Designing a small helical binder for the flagellar chaperone FliS

A tryptophan on one of the target's last helical stretches is the landmark of this site, with methionines, valines and other aromatic residues around it and charged side chains at the edges. The target is FliS from Eubacteriales, a chaperone for flagellin secretion, and the binder is a 63-residue miniprotein. All structures and binding outcomes described here come from computational prediction, and none has been measured.

Target sequence: MLANQGYAAYANNKIMTASPAELTLMLYDGAIKFANLAIEGIDANDIQKAHNNIMKVQRIIEEFQSTLDHKYPVAKDFDEVYNYLLMRLREANIKKDKEIMEEVLKHLRTMRDTWKEVMRTAHASR

Starting binder: MSKFLSLEQLEKIIENIEEEMEEIAKEMEENGADDESERKFIQFASFYAFFRPLYSAKKEEEQ

Predicted structure:
């Protein structure tokens, strides 16, 4: 399970100590962080910073998609909306469009908050 | 992001997700949690976290 790369080893160690719910929250927090950095890059006309951070948001979204179990019918609806989101992120990257990134950021924050509430409620229901 | 789904479609999706999560939680409470049931719960919680905000946003748009 352990990776030999320094950065990968750090990430793997964090994953090994986190519950699935904590891992999901970390991914939301990461996506929000990278979306904010991308917006900063756009505002500063730092094309490389914007590009790199938009790509990081895309990778997190792809991670969410990669964990889908397609035997559940709702996974199809999830895929359709997330594929649209990925297309919007690609457009934002090409145009350096801050408004698209702000829309994505707002959605990511709401998803994160909803996730926290669901997990809090699940634990509290005991 | 809510462009693809009507308010009615989102409501049905969310209701189905809530029913599945409740059923999974009940099974885990009665029979104990195992890796499969936890993964299923996390999967449906992820669906909920994604679709619930879309419903709220679309409802605000239509008011």
């Amino acid at each position: 399970m352990l990776a030999n790369q320094g950065y990968a080893a750090y990430a793997n160690n964090k994953i090994m100590t986190a519950s699935p719910a904590e891992l999901t929250l970390m991914l939301y927090d990461g996506a929000i962080k990278f979306a904010n950095l991308a917006i900063e890059g756009i505002d500063a006309n730092d094309i490389q910073k914007a590009h790199n951070n938009i790509m990081k948001v895309q990778r997190i979204i792809e991670e969410f998609q990669s964990t889908l179990d397609h035997k559940y019918p709702v996974a199809k609806d999830f895929d359709e909306v997330y594929n649209y989101l990925l297309m919007r992120l690609r457009e934002a990257n090409i145009k350096k469009d801050k408004e698209i990134m702000e829309e994505v950021l707002k959605h990511l924050r709401t998803m994160r908050d909803t996730w926290k509430e669901v997990m809090r409620t699940a634990h509290a229901s005991r | 992001m809510s462009k693809f789904l009507s308010l009615e479609q989102l409501e049905k999706i969310i209701e189905n997700i809530e029913e599945e999560m409740e059923e999974i939680a009940k099974e885990m409470e009665e029979n104990g949690a195992d890796d499969e049931s936890e993964r299923k719960f996390i999967q449906f919680a992820s669906f909920y976290a994604f679709f619930r905000p879309l419903y709220s946003a679309k409802k605000e748009e239509e008011q």

In the starting model, the binder's second helix supplies most of the interface, running past target Trp115, Met111 and Phe78. Its first helix meets target Val74 and Asp77, and its N-terminal loop reaches target Tyr84. Each step applies substitutions to the reference, meaning the best design so far, and is judged against it.

Step 1. S46G/P53I gives a predicted loss. Binder Ser46 only grazes target Phe78 and Trp115, while binder Pro53 rests on target Thr110 and Met111. The variant cannot be placed with confidence, so its contacts are unknown. Glycine may loosen the second helix, but the substitutions are not separated. The starting design remains the reference.

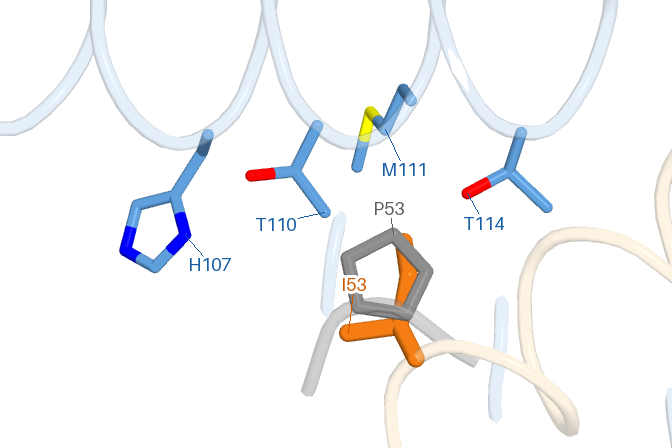
P53I near target His107, Thr110, Met111 and Thr114, with the old side chain in gray, the new one in orange and target residues in blue. Here and below, any dashes link polar atoms that lie close in one sampled model; the text goes by what most predictions agree on, which may be fewer bonds.

Step 2. I42Y/P53E gives a large predicted gain. On the second helix, binder Tyr42 keeps isoleucine's contacts with target Ala21 and Trp115, trades Pro20 and Met119 for Val118 and Ala122, and hydrogen-bonds to Arg126. Binder Glu53 only brushes target Thr110 and Thr114, though replacing proline may make the helix more regular. The pose shifts, bringing the binder's first helix against target Phe78 and Tyr72. Both substitutions enter the reference and share the credit.

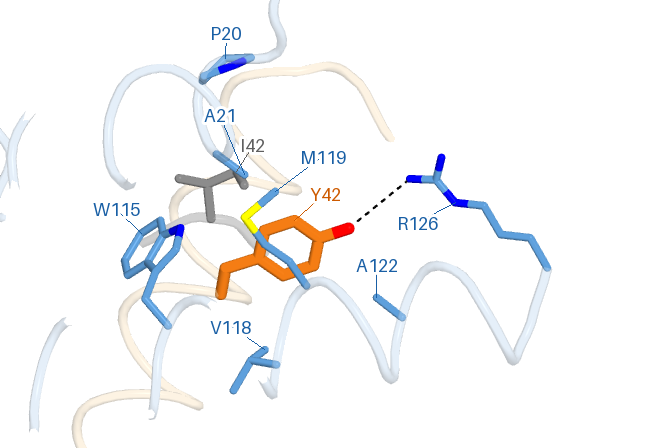
I42Y among target Pro20, Ala21, Trp115, Val118, Met119, Ala122 and Arg126.

Step 3. With S46H/F50V, computed binding goes down sharply. Binder Ser46 lies against target Thr114 and Trp115; histidine reaches further, hydrogen-bonding to target Tyr28 and Tyr82 and touching Phe64. Binder Val50 keeps target Val81 and Met111 and exchanges Thr110 for Phe78. The pose shifts and the first helix loses its new contacts, so the added bonds may come at the expense of overall fit. Neither substitution is kept.

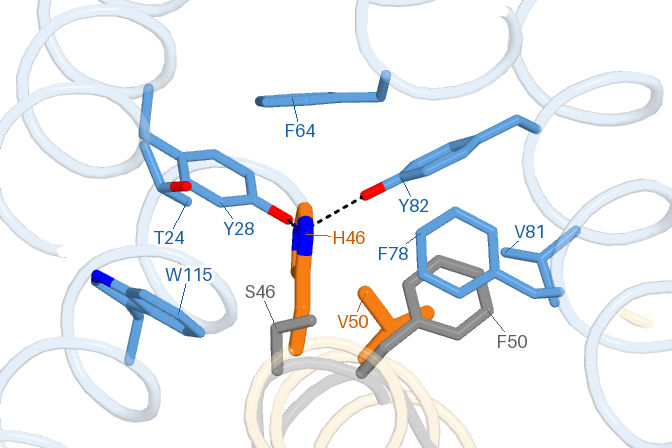
S46H/F50V, with the old binder laid onto the new pose, near target Tyr28, Phe64, Phe78, Val81, Tyr82 and Trp115.

Step 4. The predicted effect of I24G/A49T is strongly negative. In the reference, binder Ile24 on the first helix leans on target Tyr72, and binder Ala49 sits against target Thr114. No reliable pose emerges for the variant. Glycine removes a packing side chain, and both new residues suit a helix less well, which may explain the result. The reference stands.

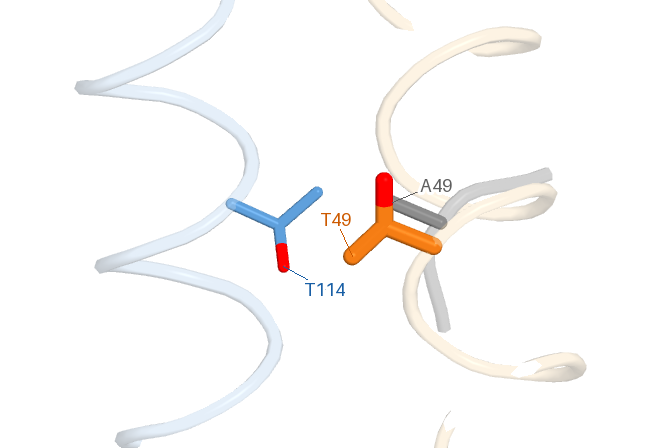
A49T beside target Thr114.

Step 5. F4L/A57D makes computed binding go up. Binder Leu4 lies on target Tyr84 as phenylalanine did. At the far end of the second helix, where alanine had no lasting contact, binder Asp57 forms a salt bridge with target Lys106. Binder Met1 also gains a backbone hydrogen bond to target Tyr84, and binder Ser46 bonds to the backbone of target Met111. The charge pair plausibly contributes, though it is not tested alone. This variant becomes the reference.

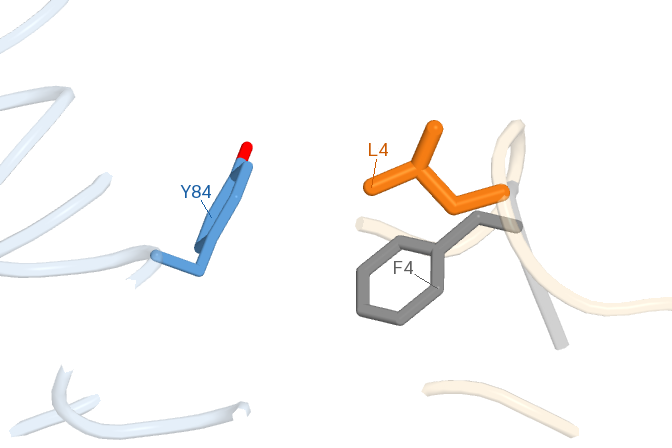
F4L against target Tyr84.

Step 6. I24R/L54Y brings a large predicted loss. Binder Arg24 keeps isoleucine's contact with target Tyr72 and adds a hydrogen bond to it. Binder Leu54 had skimmed target His107, whereas tyrosine finds no steady partner. Binder Glu20 loses its contact with target Tyr72 and its bond to the Val74 backbone, and the Met1 bond to target Tyr84 disappears. The new bond apparently cannot compensate, and the pair is dropped.

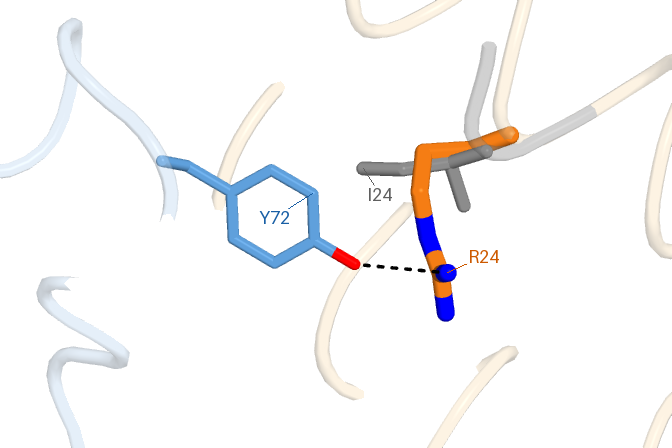
I24R next to target Tyr72.

Step 7. For Y42R/A49V/E53D, the predicted effect is strongly negative, and the model finds no dependable placement. Arginine replaces the binder ring that covers the greasy patch at target Trp115, Val118 and Met119. Valine adds a branch facing target Thr114, and aspartate shortens the side chain that now hydrogen-bonds to target Thr110. Any of these could be responsible. The reference is unchanged.

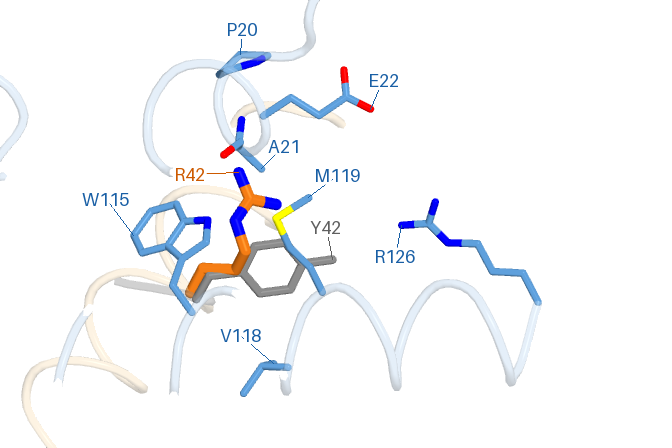
Y42R, with the variant laid onto the earlier pose, near target Ala21, Glu22, Trp115, Val118, Met119 and Arg126.

Step 8. Computed binding goes down steeply with E20R/E27D/F51Y. On the first helix, binder Arg20 still touches target Tyr72 but gives up Val74, and binder Asp27 loses a faint contact with the same tyrosine. Binder Phe51 had rested on target Asp77, Phe78 and Val81; tyrosine bonds to the Asp77 backbone and keeps Val81 but leaves Phe78. The pose shifts, and the lost nonpolar packing may outweigh the hydroxyl's bond. None of these carries forward.

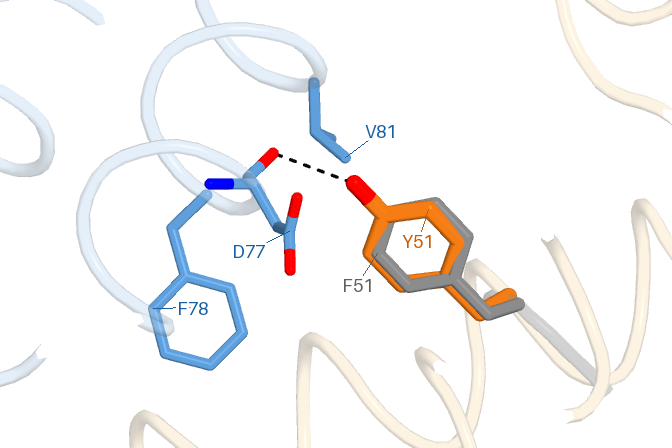
F51Y beside target Asp77, Phe78 and Val81.

Step 9. L5F/R39Y/F50L yields a predicted gain. In the N-terminal loop, binder Phe5 reaches target Glu80 and Val81, where leucine had no stable contact. Binder Tyr39 keeps arginine's contacts with target Pro20 and Trp115, adds packing on Thr24 and Thr67, and hydrogen-bonds to Thr67. Binder Leu50 meets target Val81, His107 and Met111, as phenylalanine did. The new rings may more than repay the first helix's lost contacts with target Val74. All three substitutions join the reference.

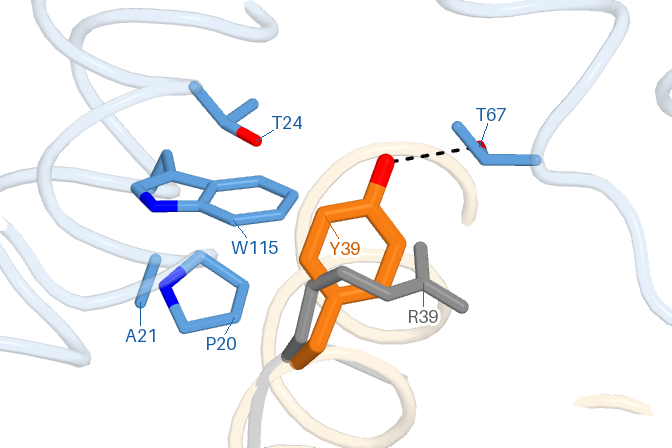
R39Y among target Pro20, Ala21, Thr24, Thr67 and Trp115.

Step 10. A large predicted loss follows L4I/A45D. The binder adopts a different pose, with its residue 4 leaving target Tyr84 for Asp29 and Lys33. Binder Ala45 had lightly touched target Thr114 and Val118, and aspartate finds no steady contact. A charge facing that uncharged surface may be unwelcome, although the isoleucine could also matter. The reference stays.

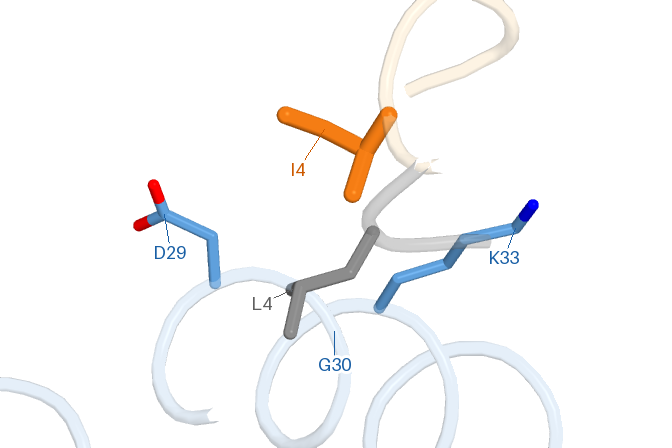
L4I, with the old binder laid onto the new pose, near target Asp29, Gly30 and Lys33.

Step 11. The predicted effect of M1K/S46Y is strongly negative. Binder Met1 spans target Val81, Tyr84 and His107, with a backbone bond to Tyr84; lysine retains only His107. Binder Tyr46 lies against target Met111, Thr114 and Trp115 but lacks serine's bonds to the Met111 and Trp115 backbone. Binder Phe5 also slips off target Val81. Both positions seem to lose a close fit, and the variant is set aside.

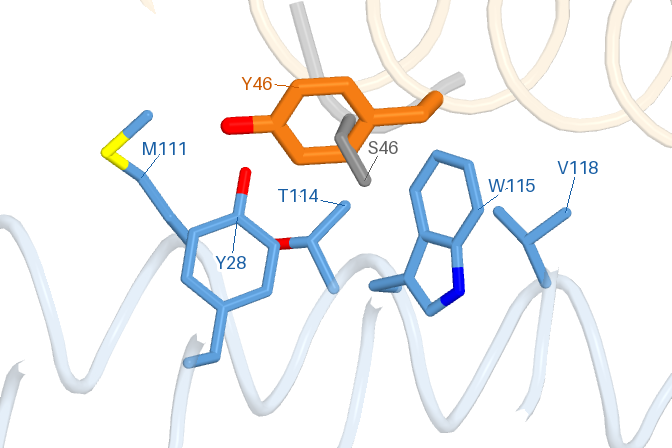
S46Y near target Tyr28, Met111, Thr114, Trp115 and Val118.

Step 12. L4K/Y42I/D57E leaves computed binding about level. Binder Lys4 stays on target Tyr84 and adds Glu80, while binder Phe5 loses its contacts there and at Val81. Binder Ile42 gives up target Ala21 and Ala122 but still covers Trp115, Val118 and Met119, and binder Glu57 preserves the salt bridge to target Lys106. In this combination, nonpolar coverage at position 42 appears to suffice without a ring. The reference is retained.

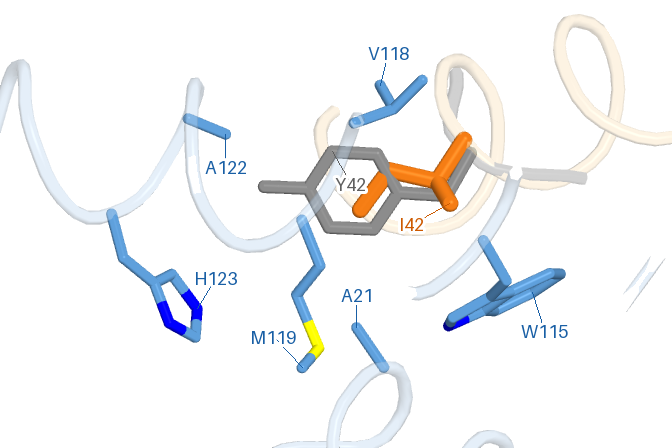
Y42I among target Ala21, Trp115, Val118, Met119, Ala122 and His123.

Step 13. The predicted effect of A33V/D35E is neutral. In the loop between the binder's helices, Val33 just reaches target Arg126, where alanine had no regular contact. Binder Glu35 rests on target Pro20 as aspartate did. These peripheral contacts hardly change, and the reference stays as it is.

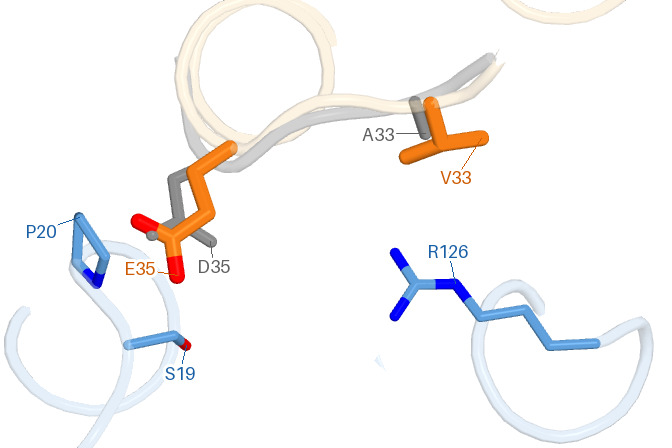
D35E and A33V near target Ser19, Pro20 and Arg126.

Step 14. L4F/Y39K/Y42S produces a large predicted loss, with no trustworthy pose. Phenylalanine at binder position 4 has already been accommodated against target Tyr84, so suspicion falls on the other substitutions. They remove both binder tyrosines that contact target Trp115, leaving a flexible charged chain and a small polar one to cover a largely nonpolar surface. The variant is discarded.

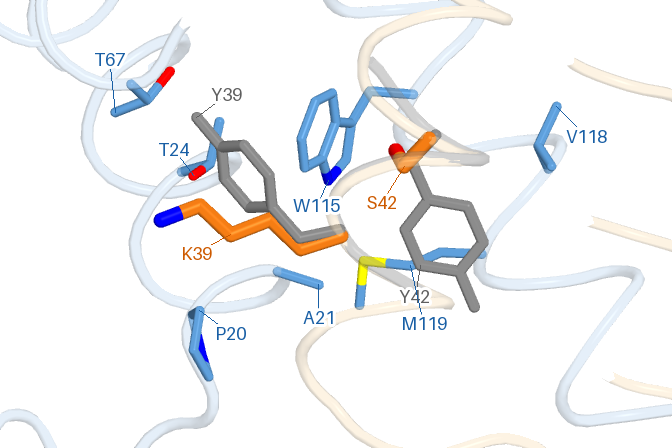
Y39K/Y42S, with the variant laid onto the earlier pose, near target Pro20, Thr24, Thr67, Trp115, Val118 and Met119.

Step 15. With F47M/E53F, computed binding goes down substantially. Binder Phe47, midway along the second helix, nestles among target Phe78, Val81, Tyr82 and Met111; methionine keeps only the aromatic partners. Binder Phe53 cannot make glutamate's hydrogen bond to target Thr110 and scarcely touches it. Poorer filling of the pocket and the missing bond may both contribute. The reference holds.

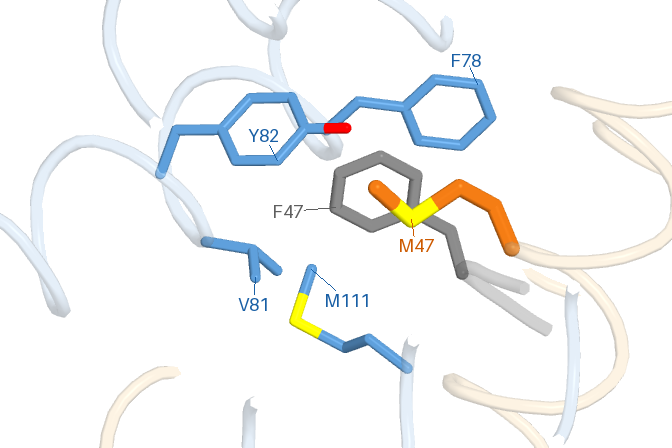
F47M among target Phe78, Val81, Tyr82 and Met111.

Step 16. E38R/S46Q has a negative predicted effect. Binder Glu38, early in the second helix, forms a salt bridge with target Arg126, which the like-charged arginine cannot replace. Binder Gln46 keeps a bond to the target Met111 backbone and adds one to Tyr28, but loses the bond to Trp115. Binder Tyr39 and Phe41 also lose target Thr24 and Val118, respectively, suggesting a helix that sits less snugly. Neither substitution is adopted.

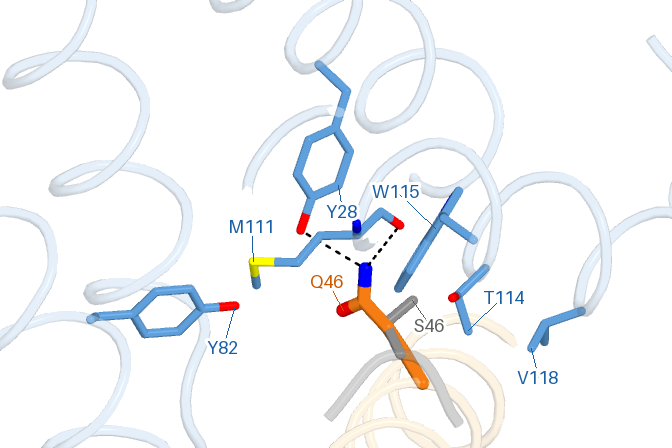
S46Q near target Tyr28, Tyr82, Met111, Thr114, Trp115 and Val118.

Step 17. A33E/E53W results in a large predicted loss. Binder Glu33 makes only a glancing contact with target Arg126, where alanine made none. Binder Trp53 gives up the bond to target Thr110 and settles on nothing, and the bonds from binder Met1 and Ser46 to target Tyr84 and Met111 are lost. Since another substitution at position 33 was tolerated and phenylalanine at 53 also accompanied a loss, tryptophan is the likelier cause. The reference is kept.

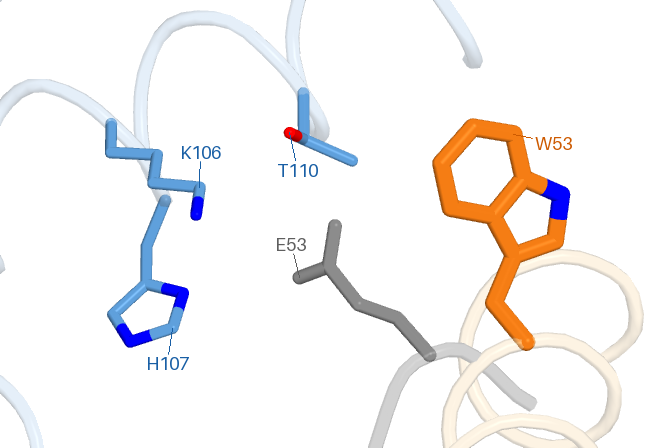
E53W near target Lys106, His107 and Thr110.

Step 18. Computed binding is essentially unchanged by I13L/E20Y. On the first helix, binder Leu13 meets target Asp77 as isoleucine did, and binder Tyr20 adds target Val74 to the existing Tyr72 contact. Meanwhile, binder Phe5 moves from target Glu80 to Asp77, and binder Phe51 loses Asp77. These small changes seem to cancel, and the reference stands.

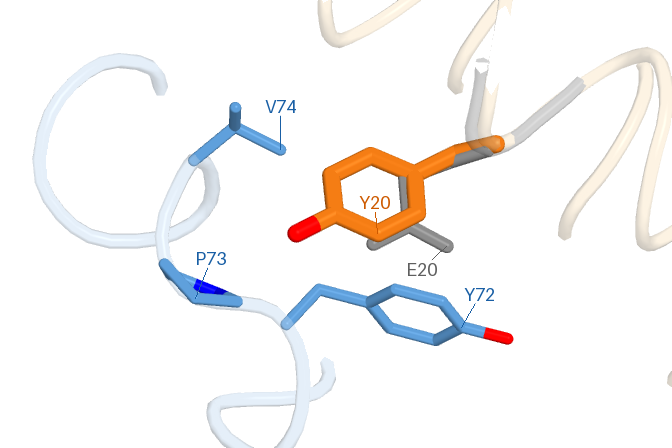
E20Y beside target Tyr72, Pro73 and Val74.

The best design overall is the reference from step 9, carrying F4L/L5F/R39Y/I42Y/F50L/P53E/A57D. It shows a large predicted gain over the start, and its interface is modelled with confidence.

Final binder: MSKLFSLEQLEKIIENIEEEMEEIAKEMEENGADDESEYKFYQFASFYALFRELYSDKKEEEQ

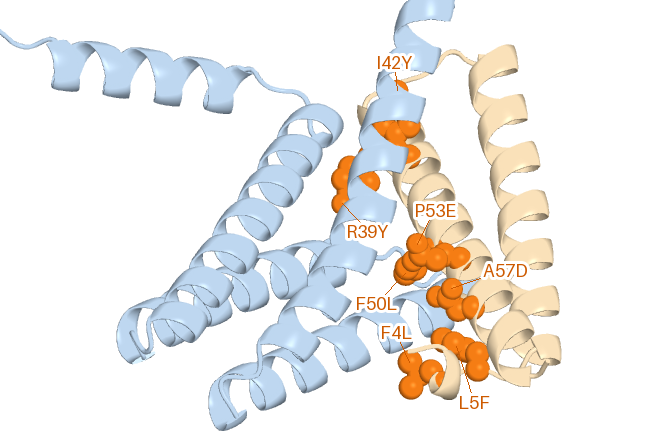
The final complex, with the target in pale blue, the binder in pale orange and side chains that differ from the start as orange spheres.

The predictions favor a binder whose second helix covers two nonpolar regions of FliS, though every preference is inferred from substitutions made in groups. Around target Trp115, they favor tyrosine at binder position 39, which also bonds to target Thr67, and a sizeable hydrophobic residue at 42, either tyrosine or isoleucine. Around target Phe78, Val81 and Met111, they favor phenylalanines at binder positions 47 and 51, with leucine or phenylalanine at 50. Between these regions, the preferred binder residues are small: alanine at 45 and 49, and serine at 46, where it bonds to the target backbone.

At the edges, the predictions favor binder Glu38 opposite target Arg126, Glu53 opposite target Thr110, and either acidic residue at 57 opposite target Lys106. Binder Met1 and Phe5 extend the interface across target Val81, with Met1 also holding Tyr84. Binder positions 13, 33 and 35 appear tolerant of the conservative substitutions tried.

The features to avoid, on these predictions, are glycine within the helices, larger side chains at binder positions 46 and 49, aromatic rings at 53, and charged or small polar replacements for the residues covering target Trp115. An extra hydrogen bond is not expected to help when it costs established packing.